Changing a minibinder against a methyltransferase-related protein

The target is a methylated-DNA-protein-cysteine methyltransferase related protein from an unclassified Pseudoxanthomonas.

Target sequence: MAQDLSTPESRAQAILSAIRAVPAGQVAGYGEIARRAGLPGRARLVAQVLRKYGAPDLPWYRILLSSGQIAFPEGSKGYREQSQRLRAEGVKVVKGKVIGQKAAPSVDEQIWGPG

Starting binder: QSVLKRISKKEFYDGVIKYDFAEDFLDAISKKYGITSPIIKRKIIRRFNKLARMYNGENGEDEDDN

All structures and outcomes here are computed predictions, untested by experiment.

1. The first step makes Lys50→Glu and Leu51→Val in binder helix 3. Both old residues rest against target Ile111, and Lys50 also hydrogen-bonds to the target's Gln110 backbone. Predicted binding is reduced, so the starting design remains the baseline. The variant cannot be placed reliably, but charge reversal or a shorter hydrophobic side chain could weaken this patch.

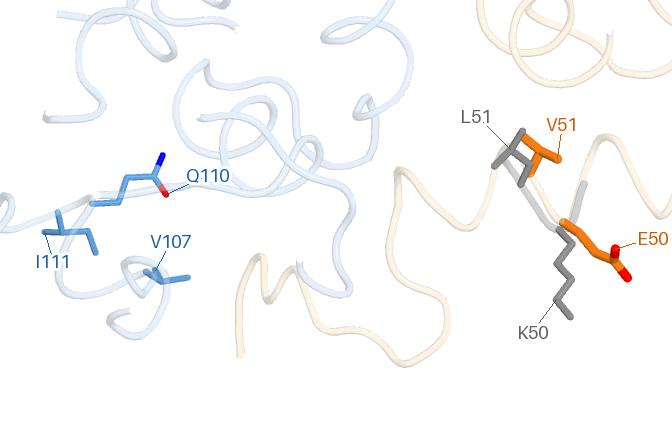
Lys50→Glu and Leu51→Val near target Gln110 and Ile111, with old side chains gray, new ones orange and target residues blue. These views use one predicted model apiece and draw its polar contacts as dashes; only those that persist from model to model count as bonds in the text.

2. Lys9→Gly in helix 1 comes with Asn56→Ile in helix 3. Lys9 lies against target Pro73 and Trp112 and forms a salt bridge with Asp108; Asn56 only grazes target Gly41, Ala43 and Ser66. The predicted loss is large, and both changes are dropped. No dependable pose emerges. Glycine removes the lysine's contacts and tends to loosen helices, though isoleucine may share the blame.

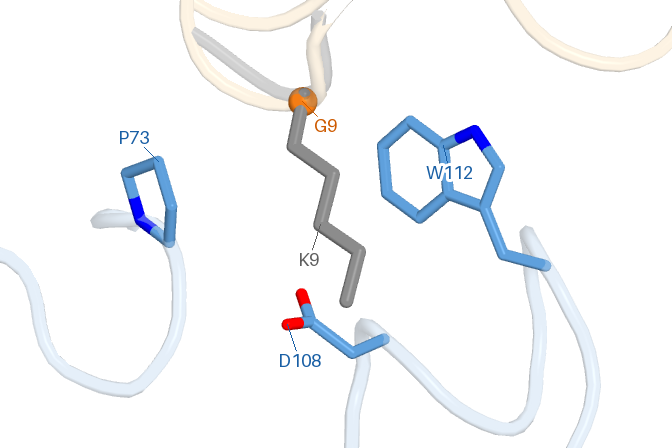
Lys9→Gly, overlaid on the earlier pose, with target Pro73, Asp108 and Trp112.

3. Lys50→Arg alters the binder's contact with target Gln110 and Ile111, while Asn56→Asp puts a charge on the lightly engaged asparagine. Predicted binding is essentially unchanged, and the baseline stays. The pose shifts: Asp56 pairs with target Arg44 and binder Met54 hydrogen-bonds to target Ser66, but Arg50 has no persistent partner and binder Lys9 leaves Asp108 and Trp112. Gains and losses may cancel.

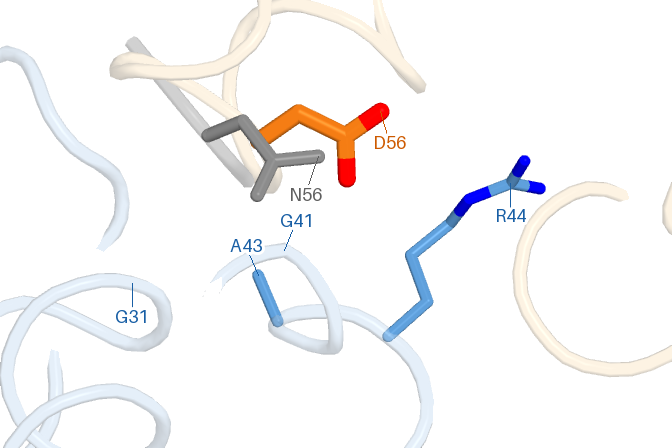
Asn56→Asp with target Gly31, Gly41, Ala43 and Arg44.

4. Asn56→Asp returns, now with Arg47→Thr in helix 3, where the arginine lies across target Ile111 and Trp112. Predicted affinity hardly moves, and neither change is kept. Thr47 retains only Trp112, Asp56 rests on target Ala43, and binder Gly57 loses its hydrogen bond to target Ser66. The long arginine seems dispensable in this pairing.

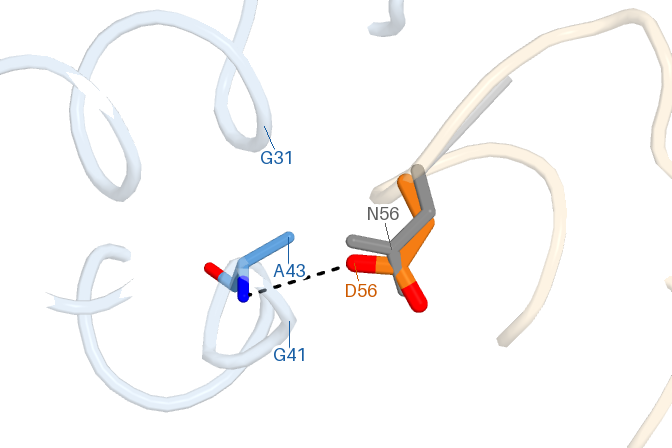
Asn56→Asp beside target Gly31, Gly41 and Ala43.

5. Val16→Tyr and Ile17→Val are neighbors in helix 1. The backbone of Val16 hydrogen-bonds to target Arg44; Ile17 bonds likewise to target Gln48 and nestles against Ala47, Gln48 and Arg51. The pair is expected to help and becomes the baseline. Val17 preserves the isoleucine's contacts, while Tyr16 adds packing against Arg44 and a hydrogen bond to its backbone, a plausible source of the gain. Elsewhere, binder Met54 gains hydrogen bonds to target Ser66, while binder Tyr13 leaves Trp112 and Asp20 loses its bond to Gln48.

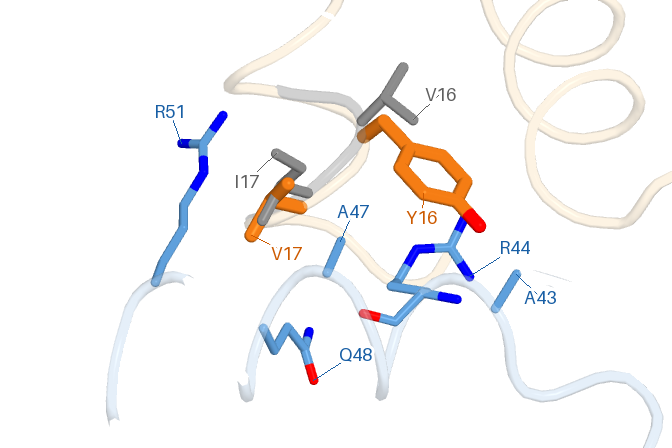
Val16→Tyr and Ile17→Val with target Arg44, Ala47, Gln48 and Arg51.

6. Tyr13→Thr and Tyr16→Gln replace aromatic residues of helix 1. Tyr13 covers target Ala71, Phe72 and Pro73, and Tyr16 holds target Arg44. Predicted affinity is much lower, and the tyrosines stay. The binder's position becomes uncertain, probably because smaller polar side chains cannot supply the broad surface of the rings.

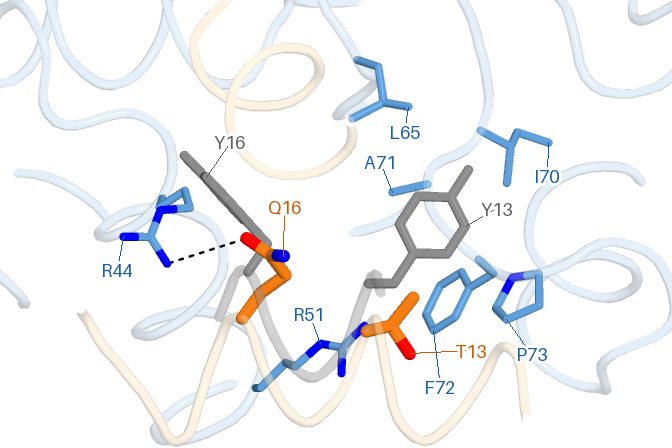
Tyr13→Thr and Tyr16→Gln with target Arg44, Ala71, Phe72 and Pro73.

7. Lys9→Arg and Asp14→Phe change salt-bridging residues of helix 1. Lys9 pairs with target Asp108 and touches Trp112; Asp14 pairs with target Arg51. This is expected to hurt badly and is discarded. There is no trustworthy pose to inspect, but arginine keeps the positive charge whereas phenylalanine removes the negative one, so suspicion leans toward position 14.

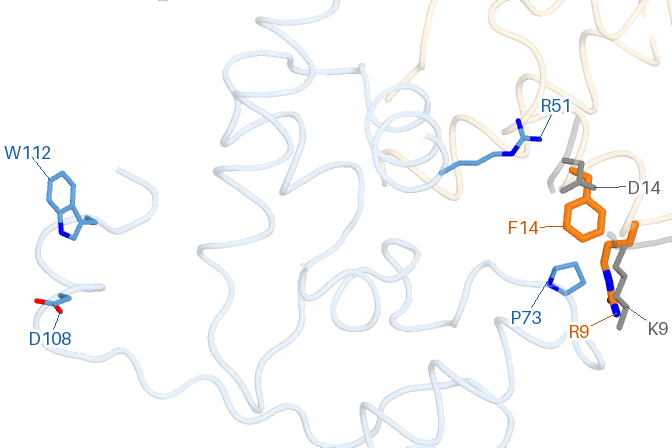
Lys9→Arg and Asp14→Phe with target Arg51, Asp108 and Trp112.

8. Tyr19→Val, in the loop after helix 1, accompanies Met54→Arg in helix 3. Their backbones hydrogen-bond to target Arg44 and Ser66 respectively, and Met54 also leans on target Val107. Predicted binding is sharply reduced, leaving the baseline in place. The variant finds no clear placement. Arginine may suit the hydrophobic surface poorly, or branched valine may distort the loop.

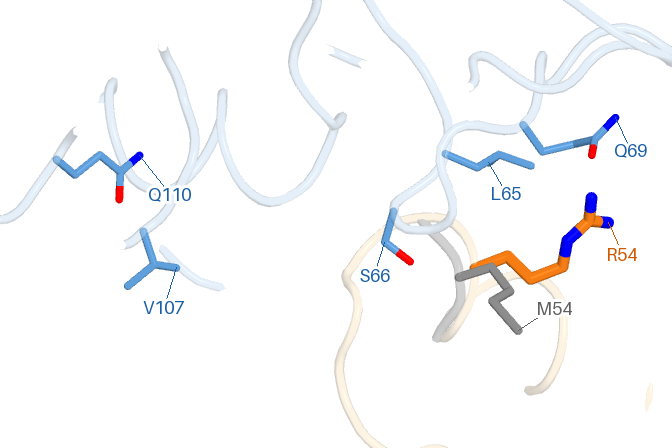
Met54→Arg with target Leu65, Ser66, Val107 and Gln110.

9. Next come Asn56→Glu and, in the loop beyond helix 3, Asn59→Thr. Asn56 now touches target Ala43 and hydrogen-bonds through its backbone to Arg35, while Asn59 has no lasting target contact. The result is a predicted gain, and both changes enter the baseline. Glu56 trades the Arg35 bond for packing and hydrogen bonds at the backbone of Gly41 and Ala43. Thr59 remains unengaged, so the longer reach of glutamate is the likelier explanation.

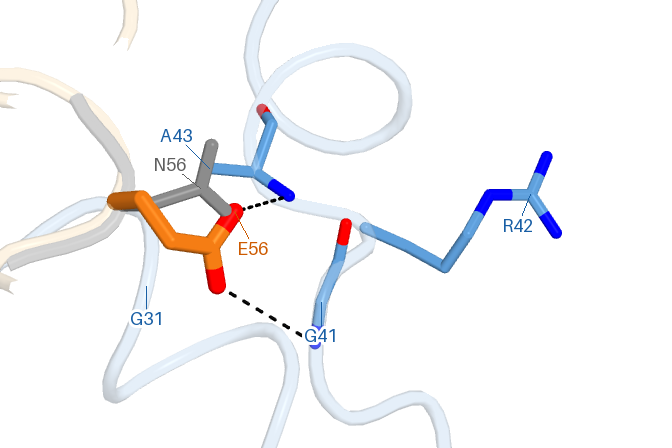
Asn56→Glu with target Gly41, Arg42 and Ala43.

10. Phe48→Val and Ala52→Leu alter helix 3 residues that only brush target Arg44. Predicted affinity falls steeply, and neither is retained. No reliable pose results, and such faint contacts do not explain the loss. The binder's own packing may be disturbed.

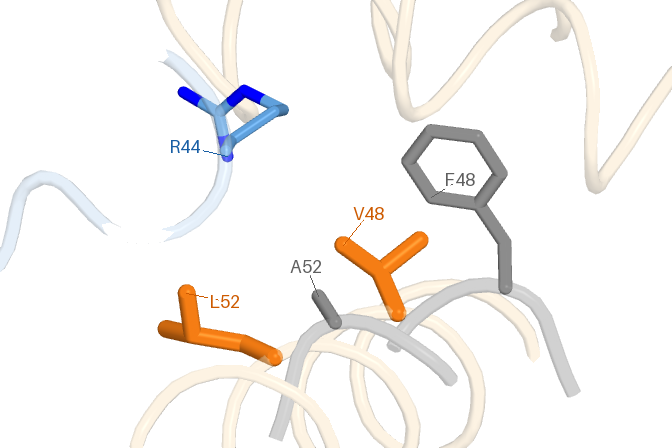
Phe48→Val and Ala52→Leu beside target Arg44.

11. Lys9→Asn and Asp14→Leu remove charges from helix 1. In this baseline Lys9 rests on target Pro73 and Trp112, and Asp14 still pairs with target Arg51. A large predicted loss rules the pair out. The placement is unresolved, but asparagine lacks lysine's reach and leucine cannot form the salt bridge, so either could contribute.

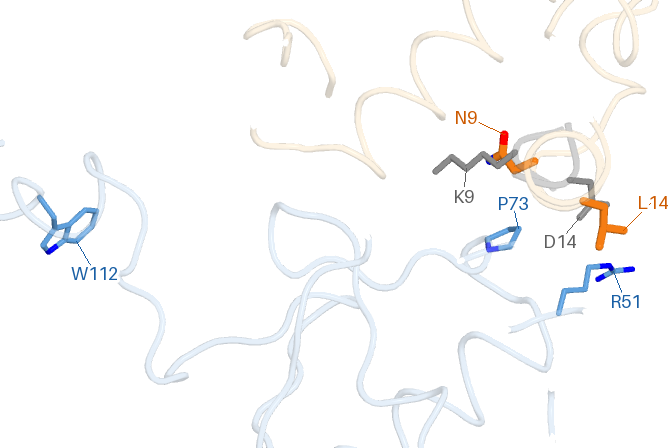
Lys9→Asn and Asp14→Leu with target Arg51, Pro73 and Trp112.

12. Val17→Ile restores the original helix 1 residue, alongside Asp20→His in the following loop. Val17 contacts target Gln48 and Arg51, and the Asp20 backbone hydrogen-bonds to target Arg44. Predicted binding is greatly reduced, and the baseline holds. No convincing pose is found. Isoleucine was accommodated earlier, which points tentatively to the loss of an acid near the target's arginines.

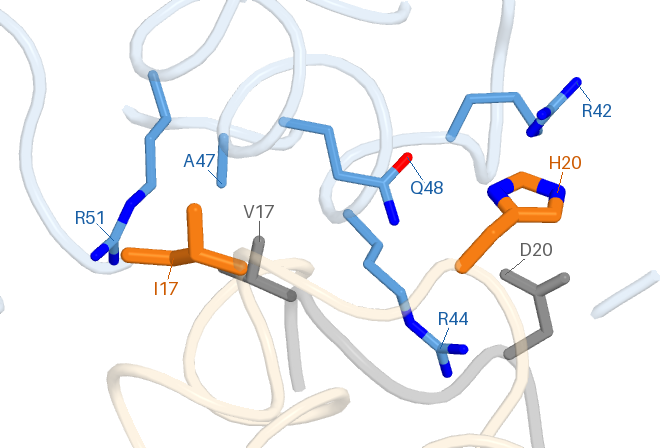
Val17→Ile and Asp20→His with target Arg42, Arg44, Gln48 and Arg51.

13. The same positions take Val17→Lys and Asp20→Trp, replacing the valine against target Gln48 and Arg51 and the aspartate at Arg44. These changes are expected to hurt severely and are set aside. Again the binder cannot be positioned with confidence. Lysine may be repelled by Arg51, and tryptophan exchanges a negative charge for bulk.

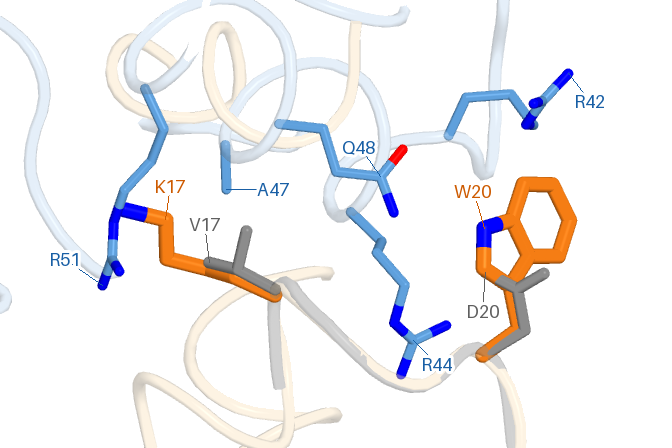
Val17→Lys and Asp20→Trp, overlaid on the earlier pose, with target Arg44, Gln48 and Arg51.

14. Tyr19→Phe removes a hydroxyl from the loop residue whose backbone bonds to target Arg44. Met54→Ala shortens the helix 3 residue that touches target Leu65 and Ile111 and hydrogen-bonds to Ser66. Predicted binding is improved, giving a new baseline. The backbone bonds survive at both positions, and Ala54 sits against Leu65 and Val107. A small, helix-favoring residue may seat more easily here, though the phenylalanine could also contribute.

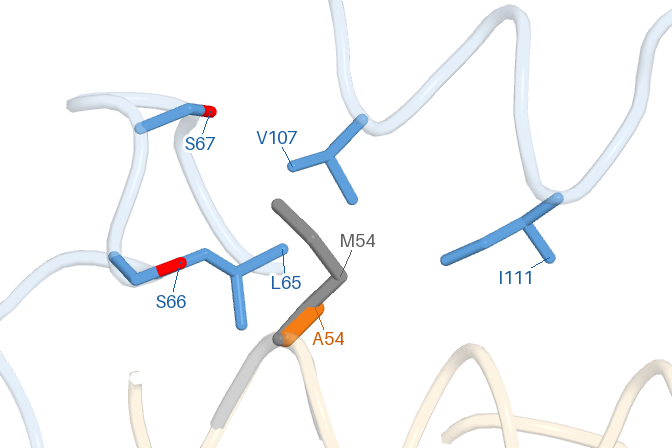
Met54→Ala with target Leu65, Ser66, Val107 and Ile111.

15. Asp14→Tyr and Glu56→Gln neutralize the binder's partner for target Arg51 and its hydrogen-bonding link to target Gly41 and Ala43. Predicted affinity is far lower, so both acids stay. Tyr14 lies against Arg51 without a salt bridge, and Gln56 keeps the Ala43 bond but loses the one to Gly41. Binder Phe48 gains packing on target Arg44, apparently too little to compensate.

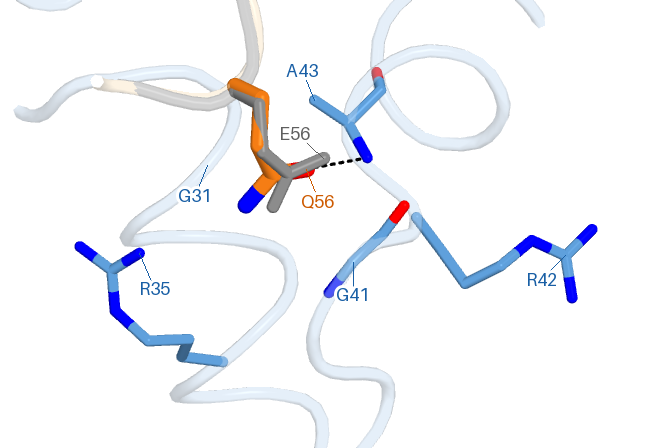
Glu56→Gln with target Arg35, Gly41, Arg42 and Ala43.

16. Tyr16→Val and Glu56→Asp shorten the binder side chains that hydrogen-bond to the target backbone, at Arg44 and at Gly41 and Ala43 respectively. The predicted loss is heavy, and the baseline stands. Val16 still touches Arg44 and keeps its own backbone bond, but the tyrosine's bond is gone, and Asp56 only skims Gly41 and Ala43. Lost reach probably outweighs new contacts elsewhere, such as binder Ala52 and Tyr55 against Arg44.

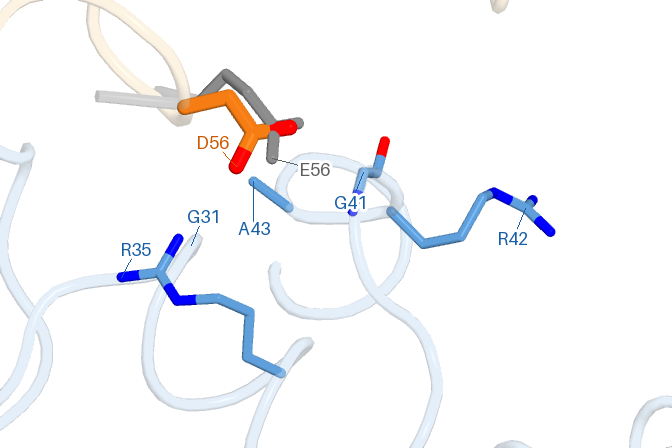
Glu56→Asp with target Gly41, Arg42 and Ala43.

17. Phe48→His changes a helix 3 residue at the fringe of target Arg44, and Glu56→Thr replaces the glutamate bonded to target Gly41 and Ala43. Predicted binding is reduced, and neither change carries forward. His48 stays peripheral, while Thr56 makes only glancing contacts and seems too short to stand in for glutamate. Binder Asp20 also swaps its Arg44 bond for one to target Gln48.

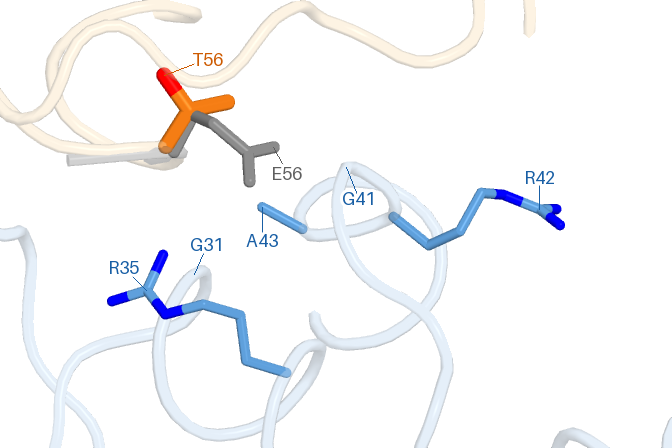
Glu56→Thr with target Gly31, Arg35, Gly41 and Ala43.

18. Asp20→Tyr changes the loop residue whose backbone bonds to target Arg44, and Arg53→Ala trims a helix 3 residue in slight contact with target Ser66. Predicted affinity drops a long way, and the pair is dropped. Tyr20 keeps the bond and adds packing on Arg44, while Ala53 remains marginal, so the contacts do not explain the loss. Altered charge or binder stability might.

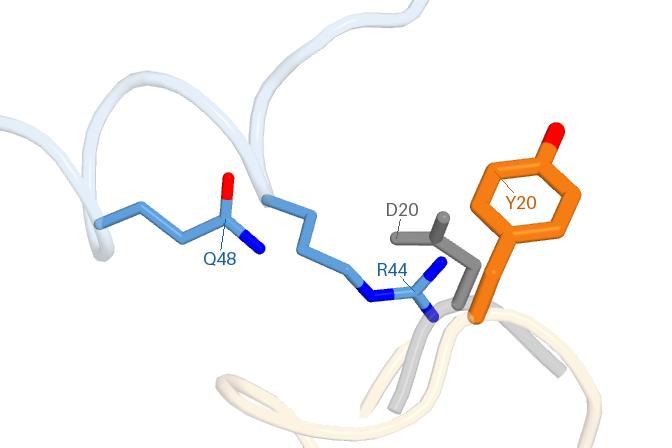
Asp20→Tyr with target Arg44 and Gln48.

The best design is the baseline from step 14, carrying Val16→Tyr, Ile17→Val, Tyr19→Phe, Met54→Ala, Asn56→Glu and Asn59→Thr. Its interface is modelled with confidence, and its predicted binding is much improved over the start.

Final binder: QSVLKRISKKEFYDGYVKFDFAEDFLDAISKKYGITSPIIKRKIIRRFNKLARAYEGETGEDEDDN

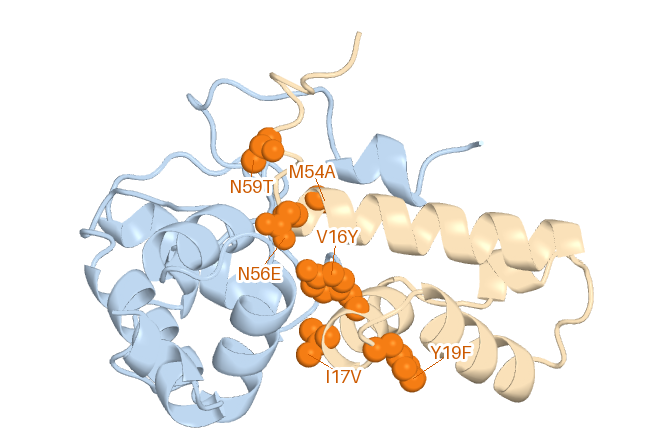
The final complex, with the target pale blue, the binder pale orange and side chains that differ from the start as orange spheres.

The predictions favor a binder that surrounds target Arg44, with tyrosine at binder position 16 and backbone hydrogen bonds from positions 16, 19 and 20. They favor acids on this basic face: Asp14 opposite target Arg51, Asp20 near Arg44, and Glu56, long enough to reach the backbone of target Gly41 and Ala43. Compact hydrophobic residues suit position 17, against target Gln48 and Arg51, and position 54, against Leu65 and Val107, where the binder backbone also bonds to Ser66.

Binder Tyr13 covers target Ala71 to Pro73, and Lys9 bridges to target Glu74 and Asp108. Binder Phe12 and Leu51 provide hydrophobic cover for Trp112 and Ile111 respectively. Binder Tyr55 lies against target Tyr30, Ala47, Leu65 and Ala71, though it was never varied.

The predictions argue against removing those acids, shortening Glu56, losing the rings at 13 and 16, replacing Lys9, or putting positive charge at 17 or 54. Every step paired its changes, so these preferences for individual positions remain inferences.